User: How does this starting minibinder sit on its target, a bacterial group 1 truncated hemoglobin?

Target: MTQTVPDTRRLAPEADPATAPDHGGTATLYERLGGAYGICGAVDVLVDRLFANVKVNANEKVHEHHGNPANAAGYKFLVSAWSIEAAGGPKCYIGHDMQVAHEHLSIDEDGFNAVYFEIEATLHYLGVPEPETAEFMAIIESYRSMVVQA

Starting binder: MSETDRLFERQFRRIARLLLEDVGRHGREAVRQMIRRVRQEFEAAKKNRSDSPPFPFFAFRRR

Co-folded model of the target and the binder:
Amino acid sequence: MTQTVPDTRRLAPEADPATAPDHGGTATLYERLGGAYGICGAVDVLVDRLFANVKVNANEKVHEHHGNPANAAGYKFLVSAWSIEAAGGPKCYIGHDMQVAHEHLSIDEDGFNAVYFEIEATLHYLGVPEPETAEFMAIIESYRSMVVQA
Amino acid sequence: MSETDRLFERQFRRIARLLLEDVGRHGREAVRQMIRRVRQEFEAAKKNRSDSPPFPFFAFRRR
């Protein structure tokens, strides 16, 4: 059975367009974040921090959900599934797309930025190296226009 | 069991399998503990799907 330590699909060639196919940097972001174990661990920290973030909760519609701590565990499962897939891991997310999921919340630029910076701060806190942090934050940024409504 | 329940079960099993693949990196006990935690999170997602959309990280639909 073929064991393809570097992925033969050449993940994100624009991220490293001059790189040869067998370059050691072909591991997916998912793998570089520590796979499912690493991502689930990071999401555990992140969701608790998001639920406690006063700027994130300044939106009353968001706070209606974050004010119930029983919602945290379900968030962690779904955010873990989303993050695994978004980072290039196996498909395991079953929720709404980002636009549909956020369209009723009236998210403005300040609200999105609060989440963006909390994610970045969490990755830094956990010791995620700068290249992996930048790659994940670029993914988050790519959803800004779908999420920001107000 | 509803189609949504079947999808949830399949996704948990995929995540659990992925966690088991990490045993060599993190040790058997650490992986077992993570699977237990993710199972609890999965059960909470199933139970709470009638009363919460997740935000602000990435919202989710429930049915």

Model: The 63-residue binder lays two helices across the target. Binder F8, F12, I15, V38 and F42 gather around target F77, while binder L19, H26, A30 and M34 surround target Y37. The first helix also follows the target's P90 to I94 loop, and R37 on the second forms a salt bridge with target D44. All structures and effects described here are computed predictions, not measurements.

User: What does F57H do in the first round?

Model: F57H makes the modelled interaction stronger and becomes the running best. Late in the second helix, the phenylalanine lies against target L46, V79, I119 and I140. The histidine instead meets target Y75 and makes a backbone hydrogen bond to H102. Nearby, binder P56 replaces P53 against target H65. This suggests that the segment can settle favorably without a large hydrophobic ring.

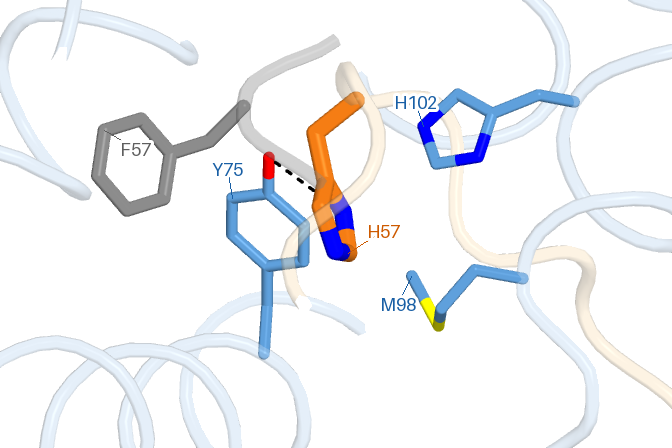
F57H near target Y75, M98 and H102, with the old binder laid onto the new pose, the old side chain gray, the new one orange and target residues blue. Here and below, any dashes link polar atoms that lie close in one sampled model; the discussion ignores those that don't recur across predictions.

User: What about adding R25Y+R63K?

Model: Predicted binding is much weaker. In the running best, binder R25 has no stable contact and the terminal R63 only grazes target H96 and D97. The new tyrosine reaches target P21, while the lysine finds no steady partner. These small changes leave the size of the loss unexplained.

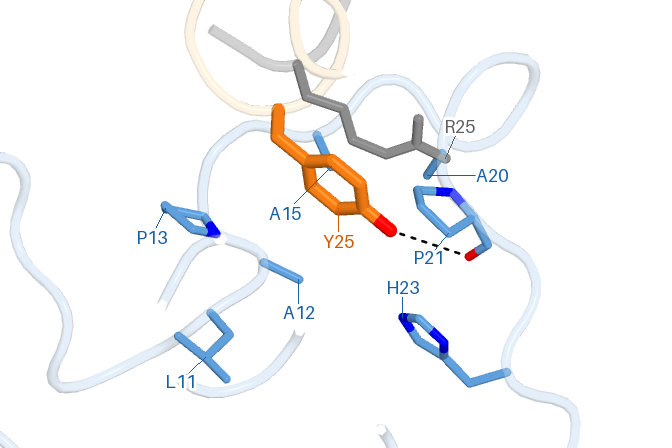
R25Y with target residues including A20, P21 and H23.

User: How does V38F+F42L fare?

Model: Predicted affinity is about the same, so neither mutation is kept. Although the pose shifts, binder position 38 still touches target C40 and F77, and position 42 still touches F77. This face of the second helix seems to tolerate a paired exchange of hydrophobic side chains.

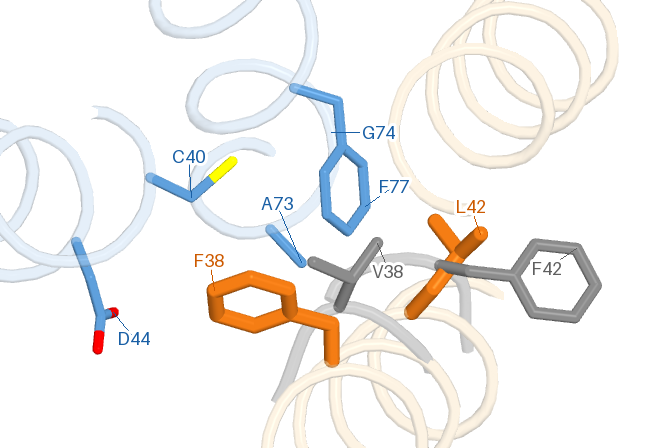
V38F+F42L near target C40 and F77, with the old binder laid onto the new pose.

User: And R37Y alone?

Model: With R37Y, predicted affinity decreases. The tyrosine hydrogen bonds to target D44 and K76 and touches V5, but the salt bridge to D44 is gone and the pose moves. Neutral hydrogen bonds may be a poor substitute for a positive charge beside this aspartate.

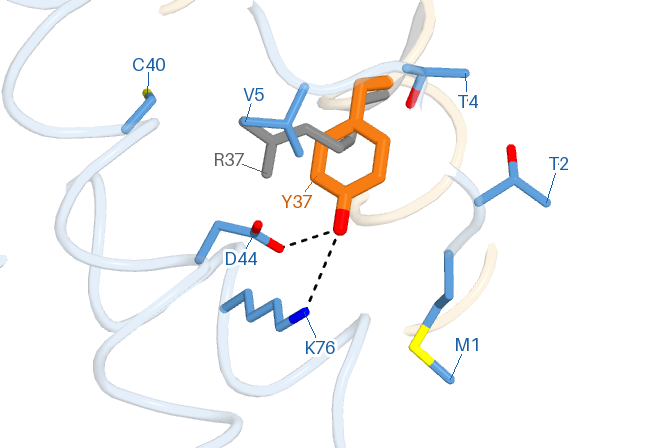
R37Y with target V5, D44 and K76.

User: What happens with L7A+Q11M?

Model: The design is predicted to bind more tightly, and both mutations join F57H in the running best. On the first helix, A7 retains little of leucine's contact with target I94. M11 gives up glutamine's hydrogen bonds to the backbone of target F77 and I94, and nestles against F77, L78, Y93 and I94. A flexible, nonpolar side chain plausibly suits that hydrophobic patch, though neither mutation can be credited separately.

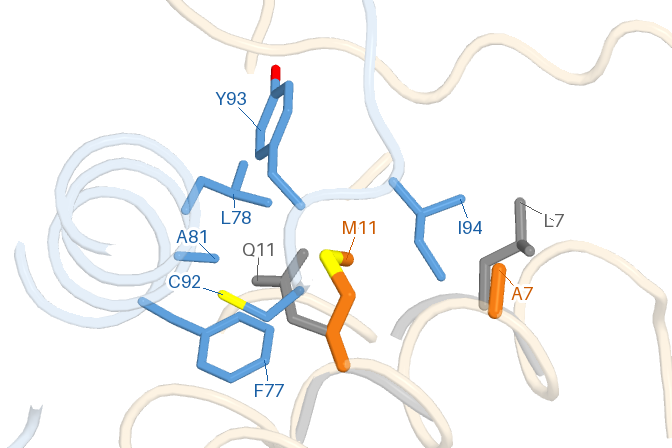
L7A+Q11M beside target F77, L78, Y93 and I94.

User: What does R14Y+V38A+A45L do to that design?

Model: The modelled interaction gets much weaker, with no reliable pose. Beforehand, binder R14 rests on target C92 and I94, V38 on C40 and F77, and A45 on G74 and F77. Alanine may leave a gap at 38, or leucine may crowd position 45, but both are guesses.

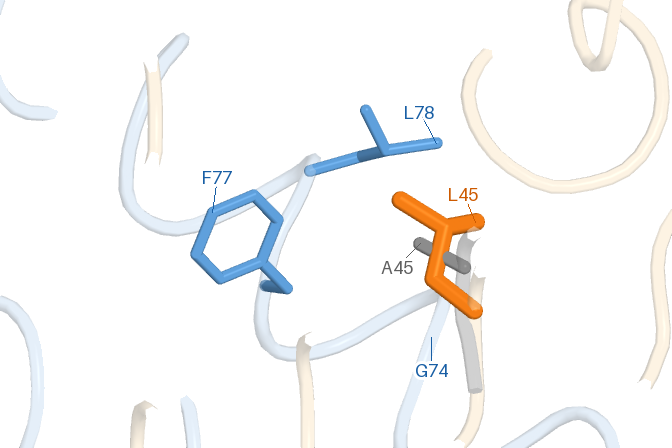
A45L with target G74, F77 and L78.

User: How about L18F+M34I+S52Y?

Model: Predicted affinity decreases sharply. Binder F18 adds target I84 and C92 to leucine's contact with P90, while I34 keeps target Y37 but loses C40. Binder Y52 lacks even serine's faint contact with target H65. The pose shifts and binder I15 leaves target C92, so the ring's extra reach may come at its neighbor's expense.

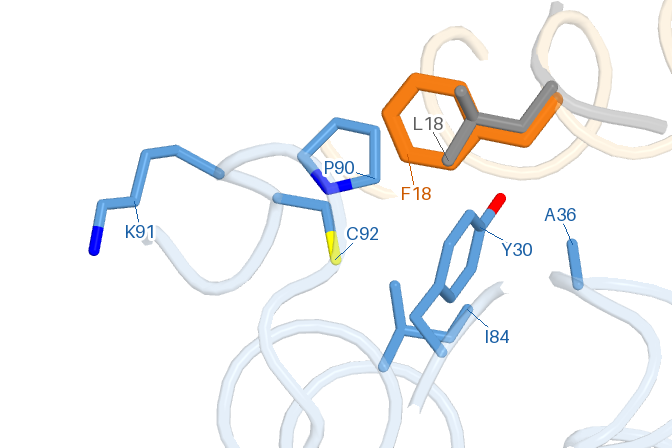
L18F beside target I84, P90 and C92.

User: What comes of L18W+H57Y?

Model: This pair is predicted to bind more weakly. Binder W18 keeps target P90 and adds C92, while binder I15 loses both C92 and F77. In the running best, H57 only brushes the target around Y93 to A101; tyrosine contacts V62, H102 and L105, with a backbone hydrogen bond to H102. Bulk at 18 may again disturb I15, although the two effects cannot be separated.

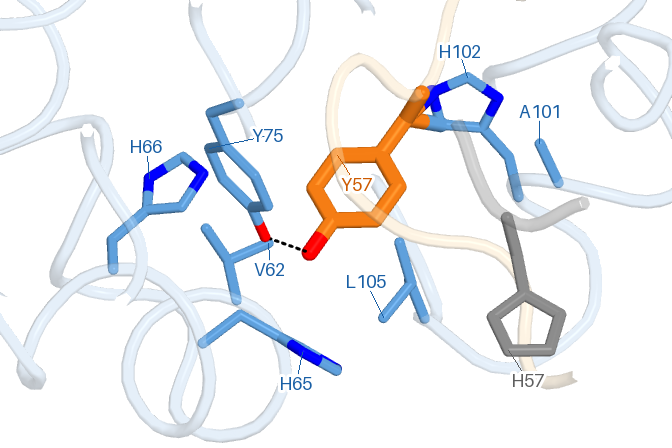
H57Y near target V62, H102 and L105, with the old binder laid onto the new pose.

User: And M34L+R37A?

Model: Predicted binding is far weaker, and the binder cannot be placed with confidence. These second-helix mutations reshape the side chain that covers target Y37 and C40 and remove the charge paired with target D44. A cost for losing that salt bridge would agree with R37Y, but M34L may contribute too.

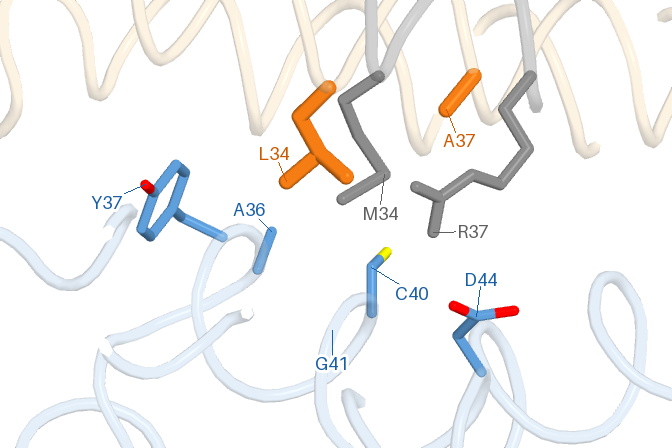
M34L+R37A with target Y37, C40 and D44.

User: What is the effect of A30L+A45Q+P54N?

Model: The modelled interaction becomes much weaker. In the running best, binder A30 touches target Y37, A45 touches G74 and F77, and P54 rests on L105 with a backbone hydrogen bond to H102. Larger side chains may not fit where the alanines sit, and losing proline may loosen the backbone, but there is no dependable pose to check this against.

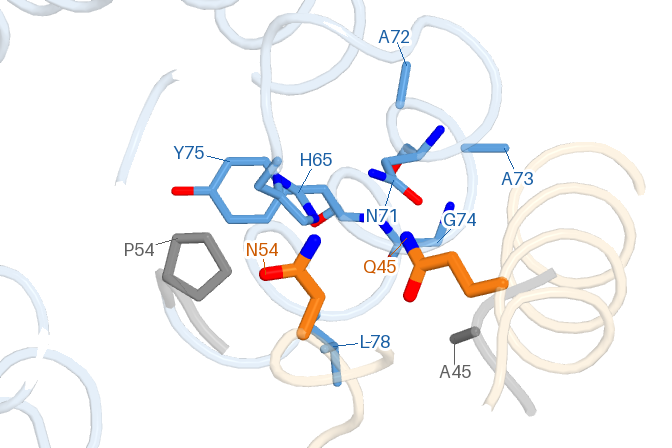
A45Q+P54N near target H65, G74 and L78, with the variant laid onto the earlier pose.

User: What does H57G do by itself?

Model: H57G leaves predicted binding essentially unchanged, so histidine stays. Glycine trades the ring's glancing contacts with target Y93, G95, H96 and A101 for a backbone hydrogen bond to H102. The histidine side chain therefore appears dispensable.

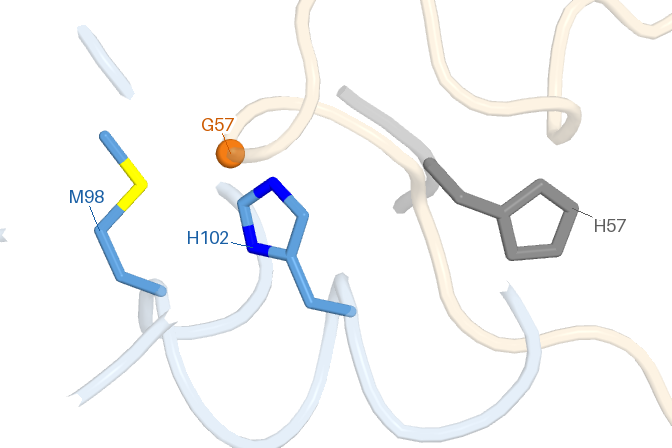
H57G near target M98 and H102, with the old binder laid onto the new pose.

User: How does M11W+H26T+A44Y turn out?

Model: It is predicted to bind far more weakly, and its placement is uncertain. Tryptophan puts a rigid double ring where binder M11 fits among target F77, L78, Y93 and I94. Threonine removes the binder ring lying on target Y37, and tyrosine enlarges the alanine facing target A73. Crowding or lost packing could each be responsible.

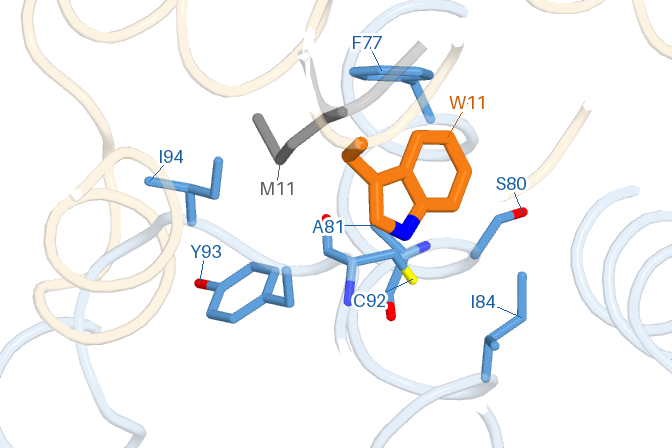
M11W near target F77, Y93 and I94, with the variant laid onto the earlier pose.

User: What about H26G+F58A?

Model: Predicted affinity falls steeply, and no trustworthy pose emerges. Before the change, binder H26 lies on target Y37, while F58 only skims G95 and H96. Glycine removes that packing and may destabilize the end of the first helix, though a role for F58A cannot be excluded.

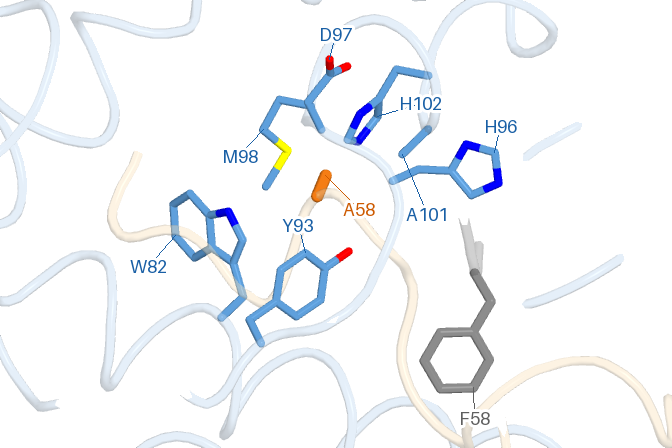
F58A near target Y93, H96 and M98, with the variant laid onto the earlier pose.

User: And F8I+A44D?

Model: The modelled interaction gets far weaker. Binder I8 keeps phenylalanine's contact with target F77 but loses L78, and binder D44 touches target A73 just as alanine does. Pressing a carboxylate against a nonpolar side chain could be costly, as could a beta-branched isoleucine within a helix. The contacts do not settle which matters.

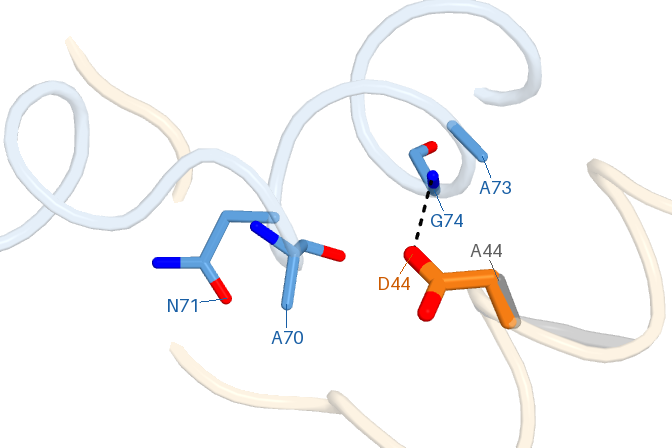
A44D with target A70, N71, A73 and G74.

User: What happens with D22L+M34H+P54N?

Model: Predicted binding weakens greatly, leaving no convincing pose. Binder D22 hardly reaches target G34, so it has little direct contact to lose. Histidine, however, brings a polar ring to where binder M34 meets target Y37 and C40, and asparagine replaces the proline on target L105. Both positions figure in earlier losses, always alongside other mutations.

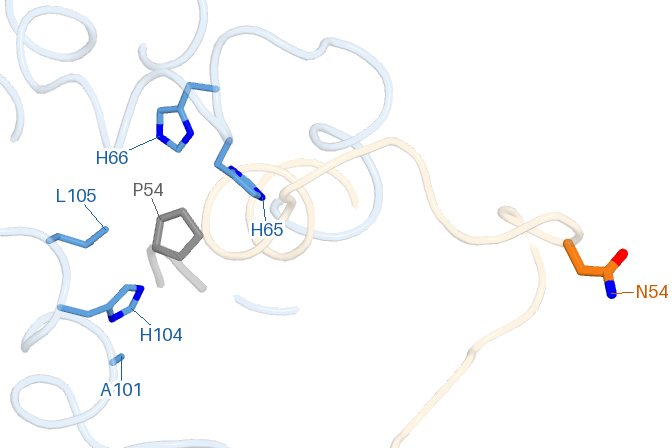
P54N near target H65, A101 and L105, with the variant laid onto the earlier pose.

User: How does L18Y+L19P+F42L do?

Model: This variant is predicted to bind much more weakly, and its pose is unresolved. In the running best, binder L18 contacts target P90, L19 contacts A36 and Y37, and F42 contacts F77. Proline inside the first helix is a natural suspect because it cannot donate a backbone hydrogen bond, but this round does not isolate it.

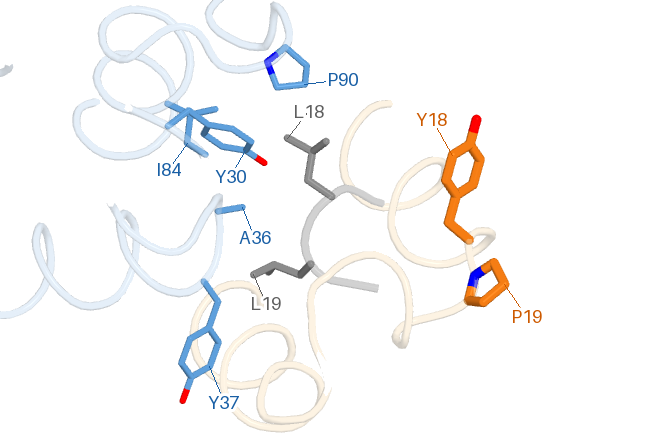
L18Y+L19P near target A36, Y37 and P90, with the variant laid onto the earlier pose.

User: What does R14E+R25M change?

Model: It brings a large decrease in predicted affinity. Binder R14 lies along target C92 and I94, whereas glutamate scarcely reaches C92. Binder M25 loses arginine's hydrogen bond to the backbone of target E31. Arginine's length and hydrogen bond donors may help secure the first helix at either site.

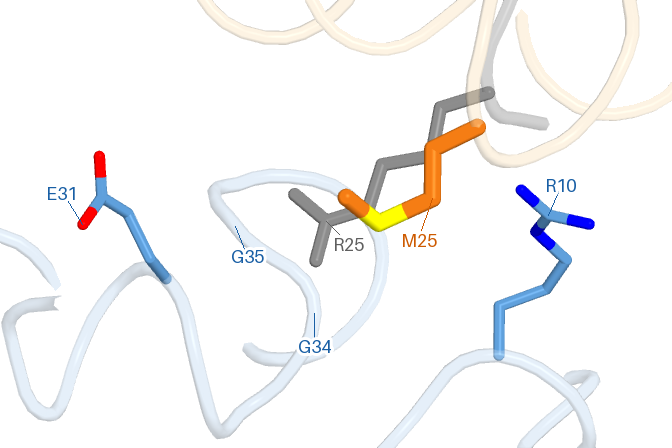
R25M with target R10, E31, G34 and G35.

User: And E41D+N48V+P54S?

Model: Predicted binding is weaker. The shorter binder D41 avoids glutamate's close approach to the like-charged target D44 and keeps A73 and F77, but loses K76. Binder position 48 remains marginal beside target A70 and N71, and S54 loses proline's contacts with H102 and L105. The pose shifts, and the lost contacts may outweigh any relief of repulsion.

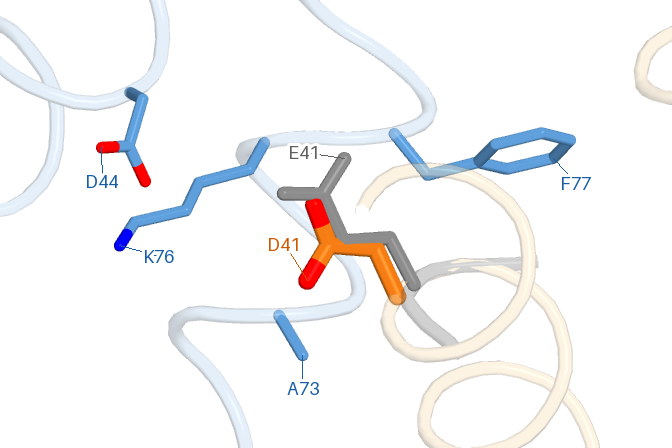
E41D with target D44, A73, K76 and F77.

User: What about F8L+R10E+H57G?

Model: Predicted affinity increases, making this the running best. Binder L8 keeps target F77 but releases L78, E10 touches target I94 as arginine does, and G57 makes a backbone hydrogen bond to target H102. The pose shifts, and binder R14 gains a hydrogen bond to the backbone of target K91. Since H57G alone is neutral, the gain probably involves F8L, R10E or the combination.

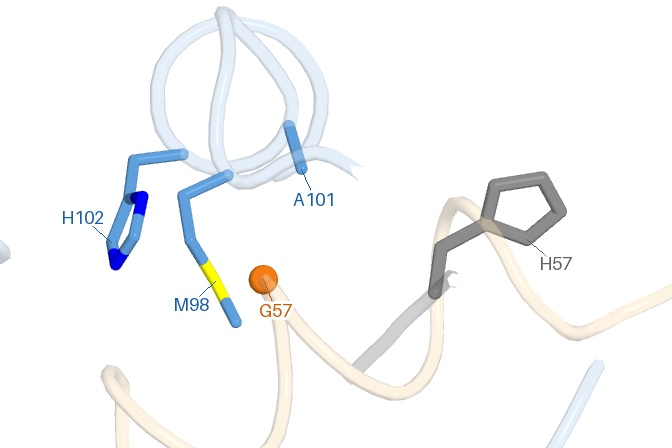
H57G near target M98, A101 and H102, with the old binder laid onto the new pose.

User: Which design is best overall?

Model: The one carrying L7A+F8L+R10E+Q11M+F57G. It has a confidently modelled interface and is predicted to bind much more tightly than the start.

Final binder: MSETDRALEEMFRRIARLLLEDVGRHGREAVRQMIRRVRQEFEAAKKNRSDSPPFPGFAFRRR

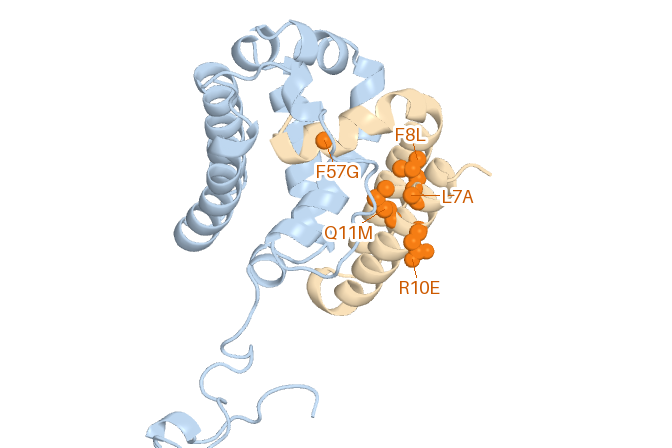
The final complex, with the target pale blue, the binder pale orange and side chains that differ from the start as orange spheres.

User: What does this target want from a binder?

Model: The predictions favor hydrophobic cover for two target aromatics. Target F77 is surrounded by binder L8, M11, F12, I15, V38 and F42, with the flexible M11 also reaching target Y93 and I94. Target Y37 is held by binder L19, H26, A30 and M34.

Around these patches, they favor arginines: binder R37 for the salt bridge to target D44, and R14 and R25 for hydrogen bonds to the backbone of target K91 and E31. Alanines at binder 44 and 45 appear to suit the close approach to target A73 and G74, and position 57 does as well with glycine as with histidine.

The predictions argue against removing the charge at binder 37. They also disfavor aromatics at 18, larger residues at 44 or 45, proline within the first helix, and replacing H26, M34 or P54, though these warnings are less certain because they rest on combined mutations.